Biochemist: What surface of the target does this antibody Fv cover?

Structural biologist: A patch of strands and loops on a cupredoxin domain-containing protein from a Polyangiaceae bacterium. Every structure and outcome here is a computational prediction rather than a laboratory measurement.

Biochemist: The target is: MRSTALGYLLLLAGCSDASTTQPPLPAGAVELKITVDEQGYHPAEARAPAGKPVRLVFTRTTDEGCGQQLVVPNQQIRRDLPLKEPVAVDIAMPSSGKVTFTCGMDMYQGAVVVQ

The starting antibody, numbered sequentially along each chain, is: VH: QVQLQQSGAELVKPGASVKLSCKASGYTSTSPYMYWVKQRPGQGLEWIGEINIDNGEANFNEKFKSKATLTVDKSSSTAYMQLSSLTSEDSAVYYCTRANLNIYWGQGTLVTVSA VL: DIQMTQSPASLSVSVGETVTITCRASENIRDVLAWYQQKQGKSPQLLVYAAKNLADGVPSRFSGSGSGTQYSLKINSLQSEDFGSYYCQHFYNIPRTFGGGTKLEIK

Co-folded model of the target and the binder:
């Protein structure tokens, strides 16, 4: 009944199945698939055009290691990665350089580099 | 292997400043963050802050915000911490740390503040 | 700031005993917690990351457990090289606060 519950629902991808409840891919967006295991991200580095929206789709393949959370520090993103469930994380690409992503303990690192 | 080589011990007078260095080597794709930690003799560990090696942005434990300044020389992979207005409370070993499939610690720099 | 309350502050035990050290966080830190061992005169070394995962080269007599706000480090069958200080640290947000430490001494 309270507005607090509404705020929580706005942060989640709704109440439907995770893989089918993701927002539509924005026009012009690049989709990049990444797996996470006890050795980190695969691939650890990907490329995307400057200024384009990017959808990262993480699939965690093991309950071992640091892969339970995905962090994009410079965009204040922190998402849980349930085992074997794809999770879409939308980021904005800068004009130059890269966007770094890590696990919750900063043990694994990856990047999307401006091409 | 990641290696963190810190600058040598410092003996300084109260009221002075000191600049400590931490040079990183031995990796190609790593966390952009260098972390700094204080340990007074016979006491525990205190997190001082972090600096993003790629862009120079820093975050601090509020306790140290006016005491410590963090900088980076990207071309030499060297992070610096300057401690200002030194008092006996600043006498400690200072560590740098960095994550890369482990959490690596430098050897520590002893700072002694003595009249 | 998230406070990390570590206990006990010191512990005197014999080789072969089992030791449990605890950290309580003032807020849920979602397992984003490390345990370190520091031997006298040395830099700390990572033992456990993400609450339960052993770092490479750490003996299996060490284990981490817990969730939410309550976390533990357990040392089974204590060895003479295990004496020293132990610290927890969370990485959930800034500041990345350490626990107060536990000094493990030989009885």
């Amino acid at each position: 009944m309270r507005s607090t519950a509404l705020g929580y629902l706005l942060l989640l991808a709704g109440c439907s199945d995770a893989s089918t409840t993701q927002p539509p891919l924005p026009a012009g967006a690049v989709e990049l698939k990444i797996t996470v295991d006890e050795q980190g991200y695969h691939p650890a580095e990907a490329r995307a055009p400057a200024g384009k929206p990017v959808r990262l789709v993480f699939t965690r393949t093991t309950d071992e290691g640091c892969g339970q959370q995905l962090v994009v520090p410079n965009q204040q993103i922190r998402r849980d990665l349930p085992l074997k469930e794809p999770v879409a994380v939308d980021i904005a690409m800068p004009s130059s350089g890269k966007v770094t992503f890590t696990c919750g303990m900063d043990m694994y690192q990856g990047a999307v580099v401006v091409q | 292997q990641v290696q963190l080589q810190q600058s040598g011990a410092e003996l300084v007078k109260p009221g002075a400043s000191v600049k400590l260095s931490c040079k990183a080597s031995g990796y190609t794709s790593t966390s952009p963050y260098m972390y700094w930690v204080k340990q007074r003799p016979g006491q525990g560990l205190e997190w001082i802050g972090e600096i993003n090696i790629d862009n120079g942005e820093a975050n601090f434990n509020e306790k140290f915000k006016s005491k410590a300044t963090l900088t980076v020389d990207k071309s030499s992979s060297t992070a610096y911490m300057q401690l200002s207005s030194l008092t006996s409370e600043d006498s400690a070993v200072y560590y740098c740390t960095r994550a890369n499939l482990n959490i690596y610690w430098g050897q520590g720099t002893l700072v002694t503040v003595s009249a | 700031d998230i406070q990390m309350t570590q206990s006990p502050a010191s512990l005197s035990v014999s080789v072969g005993e089992t030791v449990t050290i605890t950290c309580r966080a003032s807020e849920n830190i979602r397992d984003v917690l490390a345990w370190y061992q520091q031997k006298q005169g040395k830099s700390p070394q990572l033992l456990v990351y993400a609450a339960k995962n052993l770092a490479d080269g750490v003996p299996s007599r060490f284990s981490g457990s817990g969730s939410g706000t309550q976390y533990s480090l357990k040392i089974n069958s204590l060895q003479s090289e295990d004496f020293g200080s132990y610290y927890c640290q969370h990485f959930y947000n800034i500041p990345r606060t350490f626990g107060g430490g536990t000094k493990l001494e030989i009885k």

Does heavy-chain N52W+L101T with light-chain D31S+Y49L hurt binding?

Structural biologist: Yes, predicted binding falls sharply, so the start remains our reference, the best design so far. Heavy-chain Thr101 loses leucine's backbone hydrogen bond to target Met107 and its packing on Tyr108. Light-chain Leu49 meets target Met105 but gives up Gly65 and Cys66. The pose shifts, and no single mutation can be blamed.

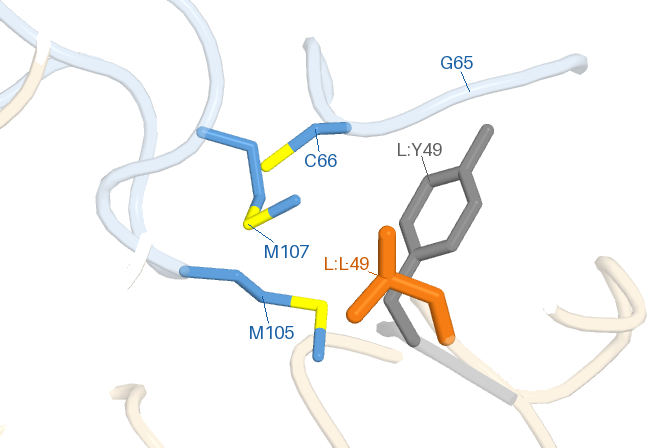
Light-chain Y49L near target Gly65, Cys66, Met105 and Met107, with the old side chain gray, the new orange and the target blue. Only one of the repeated predictions is pictured each time, with dashes for its possible hydrogen bonds; the text follows the consensus of the predictions, so the two can differ.

Biochemist: Does heavy-chain N52D with light-chain N53Q improve on the reference?

Structural biologist: No, predicted binding is on a par, and the reference stays. Light-chain Gln53 trades a hydrogen bond to the target's Gly65 backbone for one to Asp63's, perhaps an even exchange. Heavy-chain position 52 loses only a marginal contact.

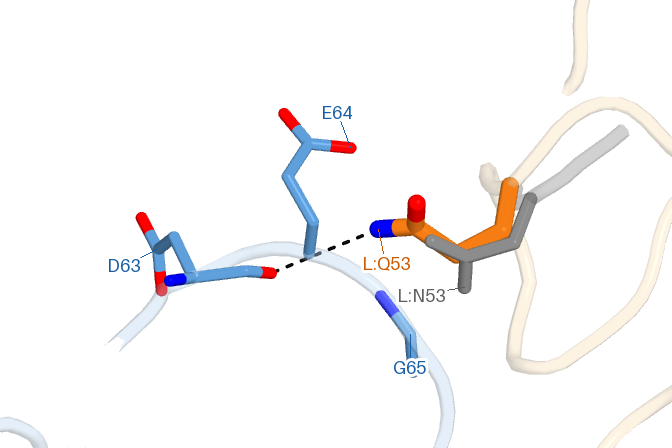
Light-chain N53Q beside target Asp63, Glu64 and Gly65.

Biochemist: True or false: heavy-chain S31I+N100Q+L101N with light-chain R96K boosts affinity.

Structural biologist: True, predicted affinity rises, and all four carry forward. Heavy-chain Ile31 replaces serine's hydrogen bonds with packing on target Thr102, Asp106 and Gln109, while heavy-chain Thr30 gains hydrogen bonds to target Thr100 and Gln109. That may outweigh losing heavy-chain Leu101's contacts and placing light-chain Lys96 near the target's like-charged Arg78.

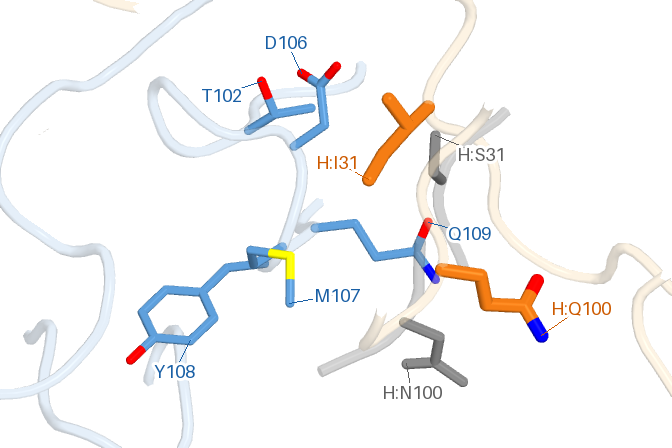
Heavy-chain S31I+N100Q with target Thr102, Asp106, Met107 and Gln109.

Biochemist: Does heavy-chain N52H+A99L hurt?

Structural biologist: Yes, modelled binding is much weaker. Heavy-chain His52 keeps the hydrogen bond to target Asn74, and heavy-chain Leu99 adds target Met105 to its Asp106 contact. But heavy-chain Ser29 and Thr30 lose hydrogen bonds, suggesting that the extra bulk displaces their loop.

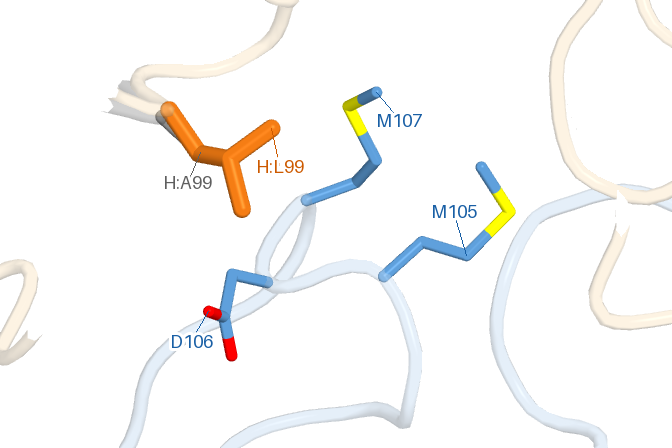
Heavy-chain A99L with target Met105, Asp106 and Met107.

Biochemist: Does the light-chain F91K candidate bind better than the reference?

Structural biologist: Yes, predicted binding improves, making it the new reference. Like phenylalanine, lysine lies against target Met105, but its charged tip adds a salt bridge to Asp106. That probably more than repays a lost backbone hydrogen bond to target Arg78.

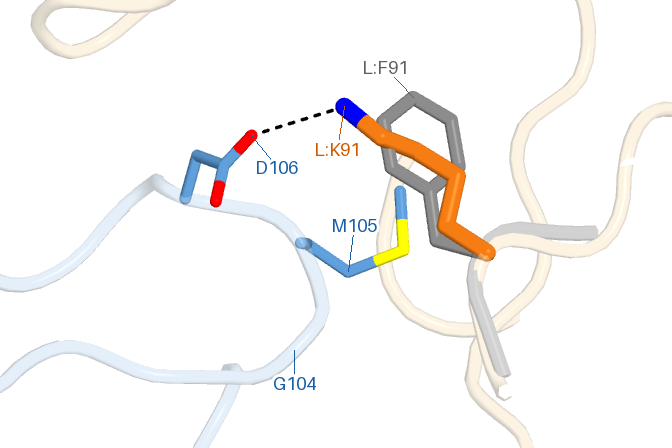
Light-chain F91K with target Gly104, Met105 and Asp106.

Biochemist: True or false: heavy-chain S29K+Y33V with light-chain L33M+A34T raises affinity.

Structural biologist: False; computed affinity drops steeply. Heavy-chain Val33 still meets target Pro73, and light-chain Thr34 gains packing on target Met105. However, heavy-chain positions 29 and 30 lose hydrogen bonds to the target's Thr100 and Gln109 patch, a plausible cause.

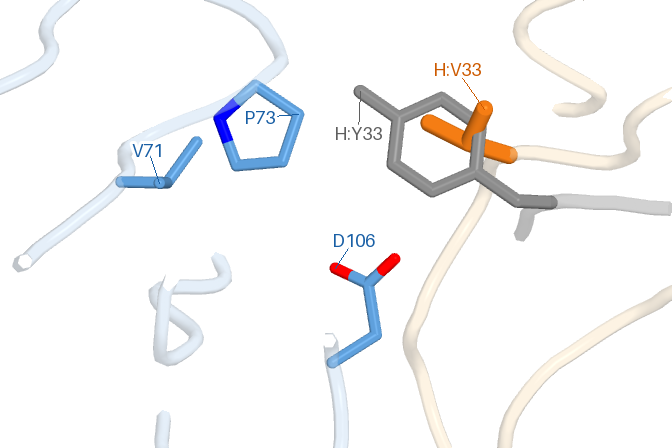
Heavy-chain Y33V with target Val71, Pro73 and Asp106.

Biochemist: Does heavy-chain T28G with light-chain Y92N weaken binding?

Structural biologist: Yes, it is predicted to. Light-chain Tyr92 packs against and hydrogen-bonds to target Gln69 and Asp80; the smaller asparagine keeps only the backbone bond to target Arg78. Heavy-chain Thr28 hardly contacts the target, though glycine there may loosen its loop.

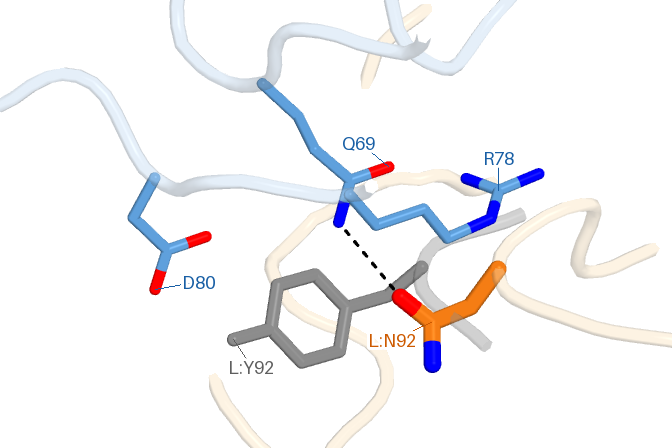
Light-chain Y92N with target Gln69, Arg78 and Asp80.

Biochemist: Is heavy-chain Y35P with light-chain A50T an improvement on the reference?

Structural biologist: No, expected binding declines. Proline removes heavy-chain Tyr35's hydrogen bond and packing with target Asp106. Light-chain Thr50 settles against target Gly65, Cys66 and Gln68, which alanine only grazes, but apparently cannot compensate.

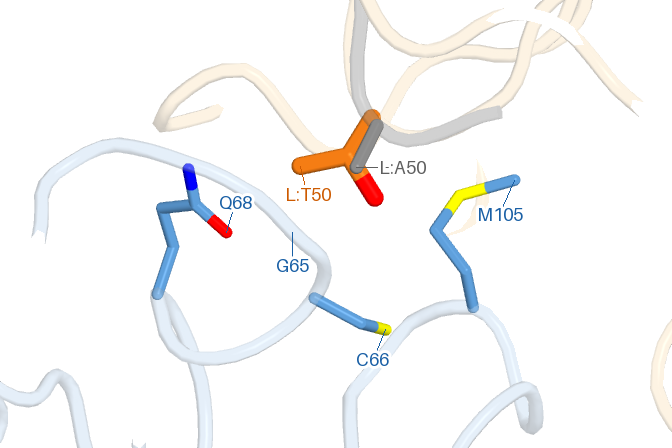
Light-chain A50T with target Gly65, Cys66, Gln68 and Met105.

Biochemist: True or false: heavy-chain I31N with light-chain R30Y boosts affinity.

Structural biologist: False; the prediction is far worse. This candidate cannot be placed reliably, so its contacts are unknown. The mutations remove heavy-chain Ile31, which rests on target Thr102 and Asp106, and light-chain Arg30, which forms a salt bridge with target Asp80. Either could matter.

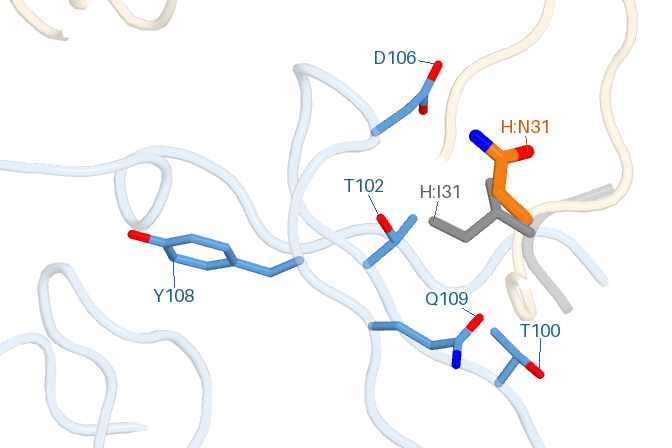
Heavy-chain I31N, laid onto the earlier design's pose, near target Thr102, Asp106 and Gln109.

Biochemist: Does heavy-chain T30K+N101I hurt binding?

Structural biologist: Yes, predicted binding suffers badly. Heavy-chain Lys30 loses threonine's side-chain hydrogen bonds to target Thr100 and Gln109 and approaches target Lys98, where repulsion is likely. Heavy-chain position 101 only brushes target Met107 either way.

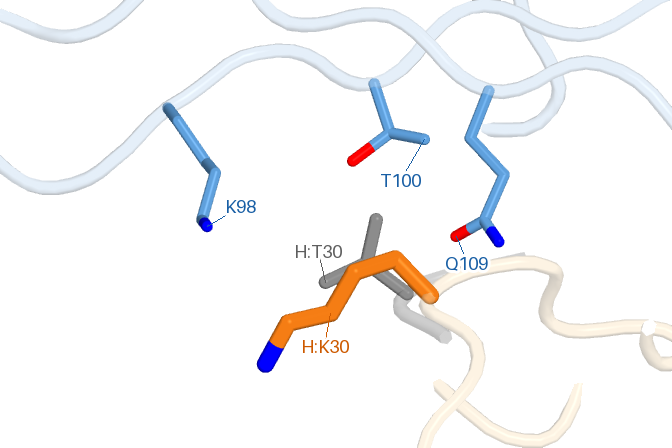
Heavy-chain T30K with target Lys98, Thr100 and Gln109.

Biochemist: Against the reference, does heavy-chain T28S+I31L bind better?

Structural biologist: No, modelled binding declines. Heavy-chain Leu31 loses isoleucine's packing on target Thr102 and Asp106, suggesting that branching matters as well as hydrophobicity. Heavy-chain position 28 loses just a faint contact, though its effect is not separated.

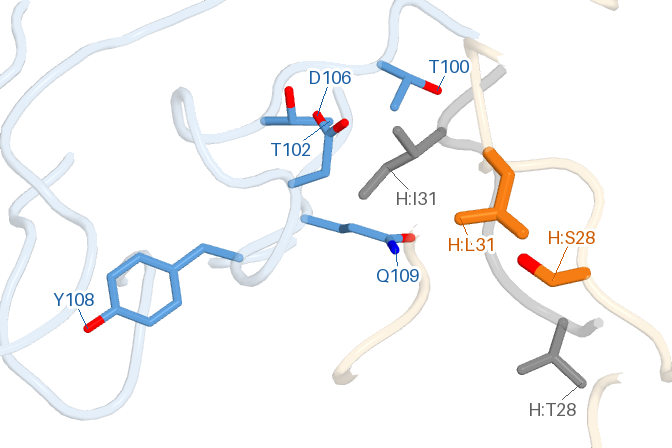
Heavy-chain T28S+I31L with target Thr100, Thr102, Asp106 and Gln109.

Biochemist: True or false: light-chain N53Q+I94T increases affinity.

Structural biologist: True, computed affinity goes up, and both join the reference. The longer light-chain Gln53 hydrogen-bonds to target Glu64 instead of Gly65, while still resting on that glycine. Light-chain Lys52 also gains a salt bridge to target Glu64. Light-chain position 94 has no lasting contact before or after, but N53Q came out level in different company earlier, so it cannot take sole credit.

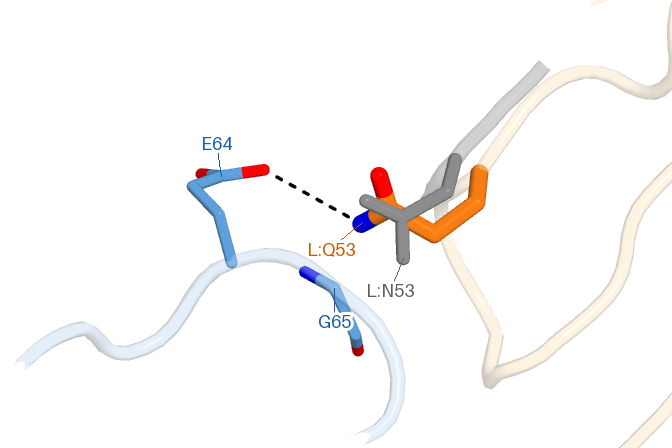
Light-chain N53Q with target Glu64 and Gly65.

Biochemist: Does light-chain A50V hurt?

Structural biologist: Yes, predicted binding weakens. Valine packs on target Gly65, Cys66, Gln68 and Met105, which alanine merely skims. Yet light-chain Lys52 loses its bridge to target Glu64, and light-chain Gln53 leaves target Gly65. The bulk may push these neighbours out of position.

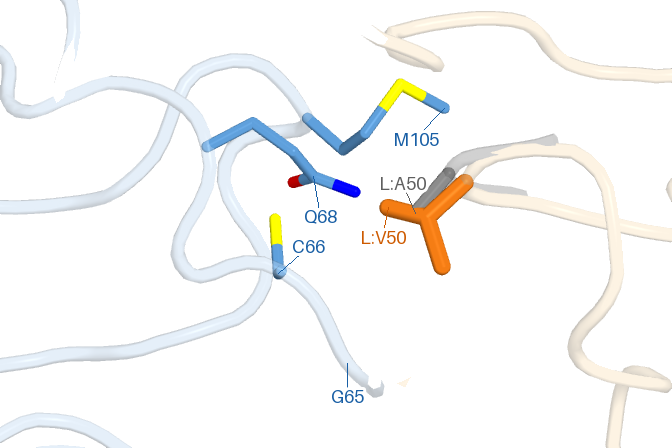
Light-chain A50V with target Gly65, Cys66, Gln68 and Met105.

Biochemist: Does heavy-chain P32Y with light-chain Y92D improve on the reference?

Structural biologist: No, expected binding falls. Light-chain Asp92 gains a salt bridge to target Arg78 but abandons Gln69 and Asp80. Heavy-chain position 32 moves from target Pro73 to Lys98, Thr100 and Gln109, while heavy-chain Ser29 and Thr30 each lose a hydrogen bond. Gains elsewhere seem insufficient.

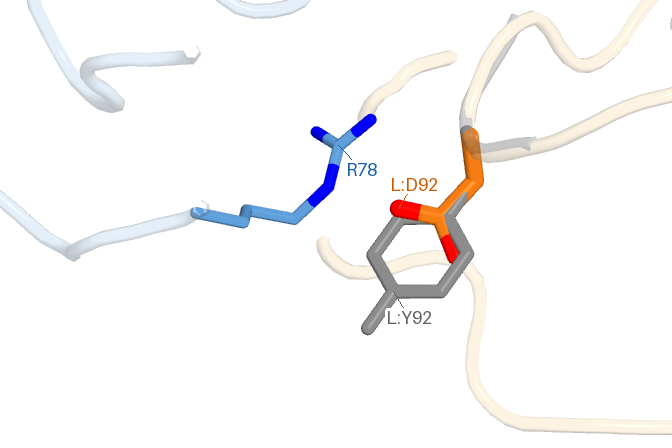
Light-chain Y92D near target Arg78, with the old binder laid onto the new pose.

Biochemist: True or false: heavy-chain I31S+E57I with light-chain Q53N+K91F boosts affinity.

Structural biologist: False; predicted affinity goes down. Three mutations restore starting residues, and the candidate loses packing on target Thr102 and salt bridges to Asp106 and Glu64. Heavy-chain Ile57 also lacks glutamate's hydrogen bond to target Gln76, so the cost may be shared.

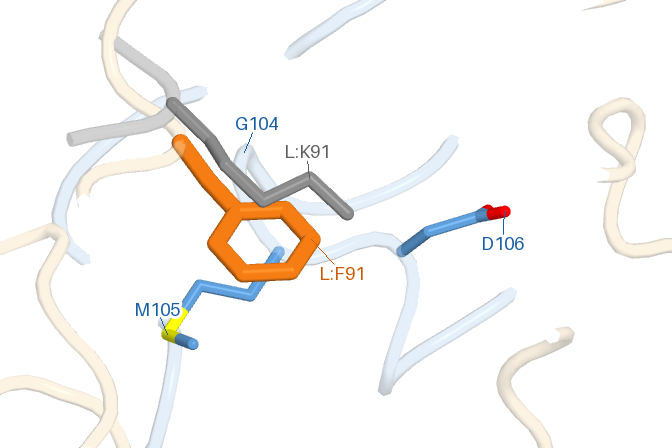
Light-chain K91F with target Gly104, Met105 and Asp106.

Biochemist: Does light-chain Y49G hurt binding?

Structural biologist: Yes, modelled binding is weaker. This framework tyrosine lies against target Met107, and glycine has no side chain to replace that packing. Light-chain Lys52 also loses its bridge to target Glu64, so the ring may help position the adjoining loop.

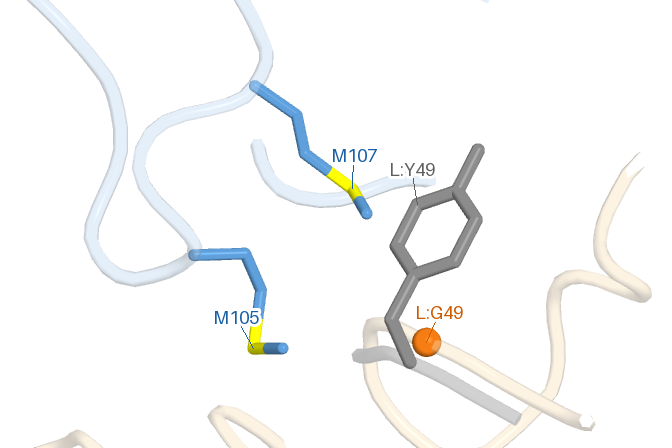
Light-chain Y49G with target Met105 and Met107.

Biochemist: Which candidate is best overall?

Structural biologist: The one carrying heavy-chain S31I+N100Q+L101N and light-chain N53Q+F91K+I94T+R96K. It is predicted to bind far better than the start, with a confidently modelled interface.

Its sequence is: VH: QVQLQQSGAELVKPGASVKLSCKASGYTSTIPYMYWVKQRPGQGLEWIGEINIDNGEANFNEKFKSKATLTVDKSSSTAYMQLSSLTSEDSAVYYCTRAQNNIYWGQGTLVTVSA VL: DIQMTQSPASLSVSVGETVTITCRASENIRDVLAWYQQKQGKSPQLLVYAAKQLADGVPSRFSGSGSGTQYSLKINSLQSEDFGSYYCQHKYNTPKTFGGGTKLEIK

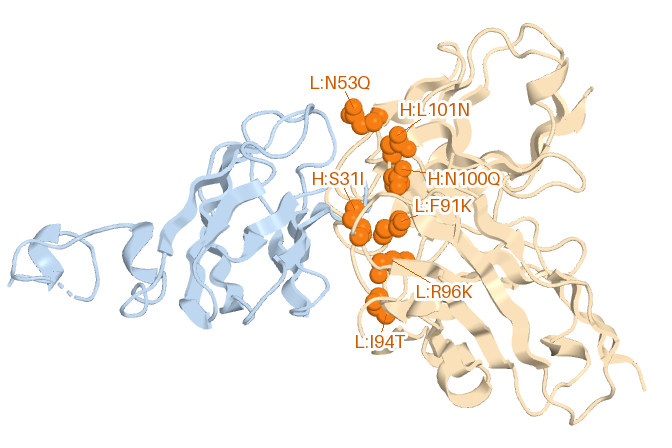
The final complex, with the target pale blue, the binder pale orange and side chains that differ from the start as orange spheres.

Biochemist: What does this target want from a binder?

Structural biologist: The predictions favor surrounding its Met105, Asp106 and Met107 loop. Light-chain Lys91 supplies both nonpolar packing and positive charge, light-chain Tyr49 an aromatic face, heavy-chain Tyr35 a hydrogen bond, and heavy-chain Ile31 a beta-branched hydrophobic surface.

Around that core, they favor small hydroxyl residues at heavy-chain 29 and 30 for target Gln109 and Thr100, light-chain Arg30 and Tyr92 for target Asp80, and light-chain Lys52 and Gln53 for target Glu64.

They disfavor extra bulk at light-chain 50 and possibly heavy-chain 99, positive charge near target Lys98, and new packing that costs established polar contacts. Only light-chain 49, 50 and 91 are changed alone, so the other preferences are inferred from combined mutations and their contacts.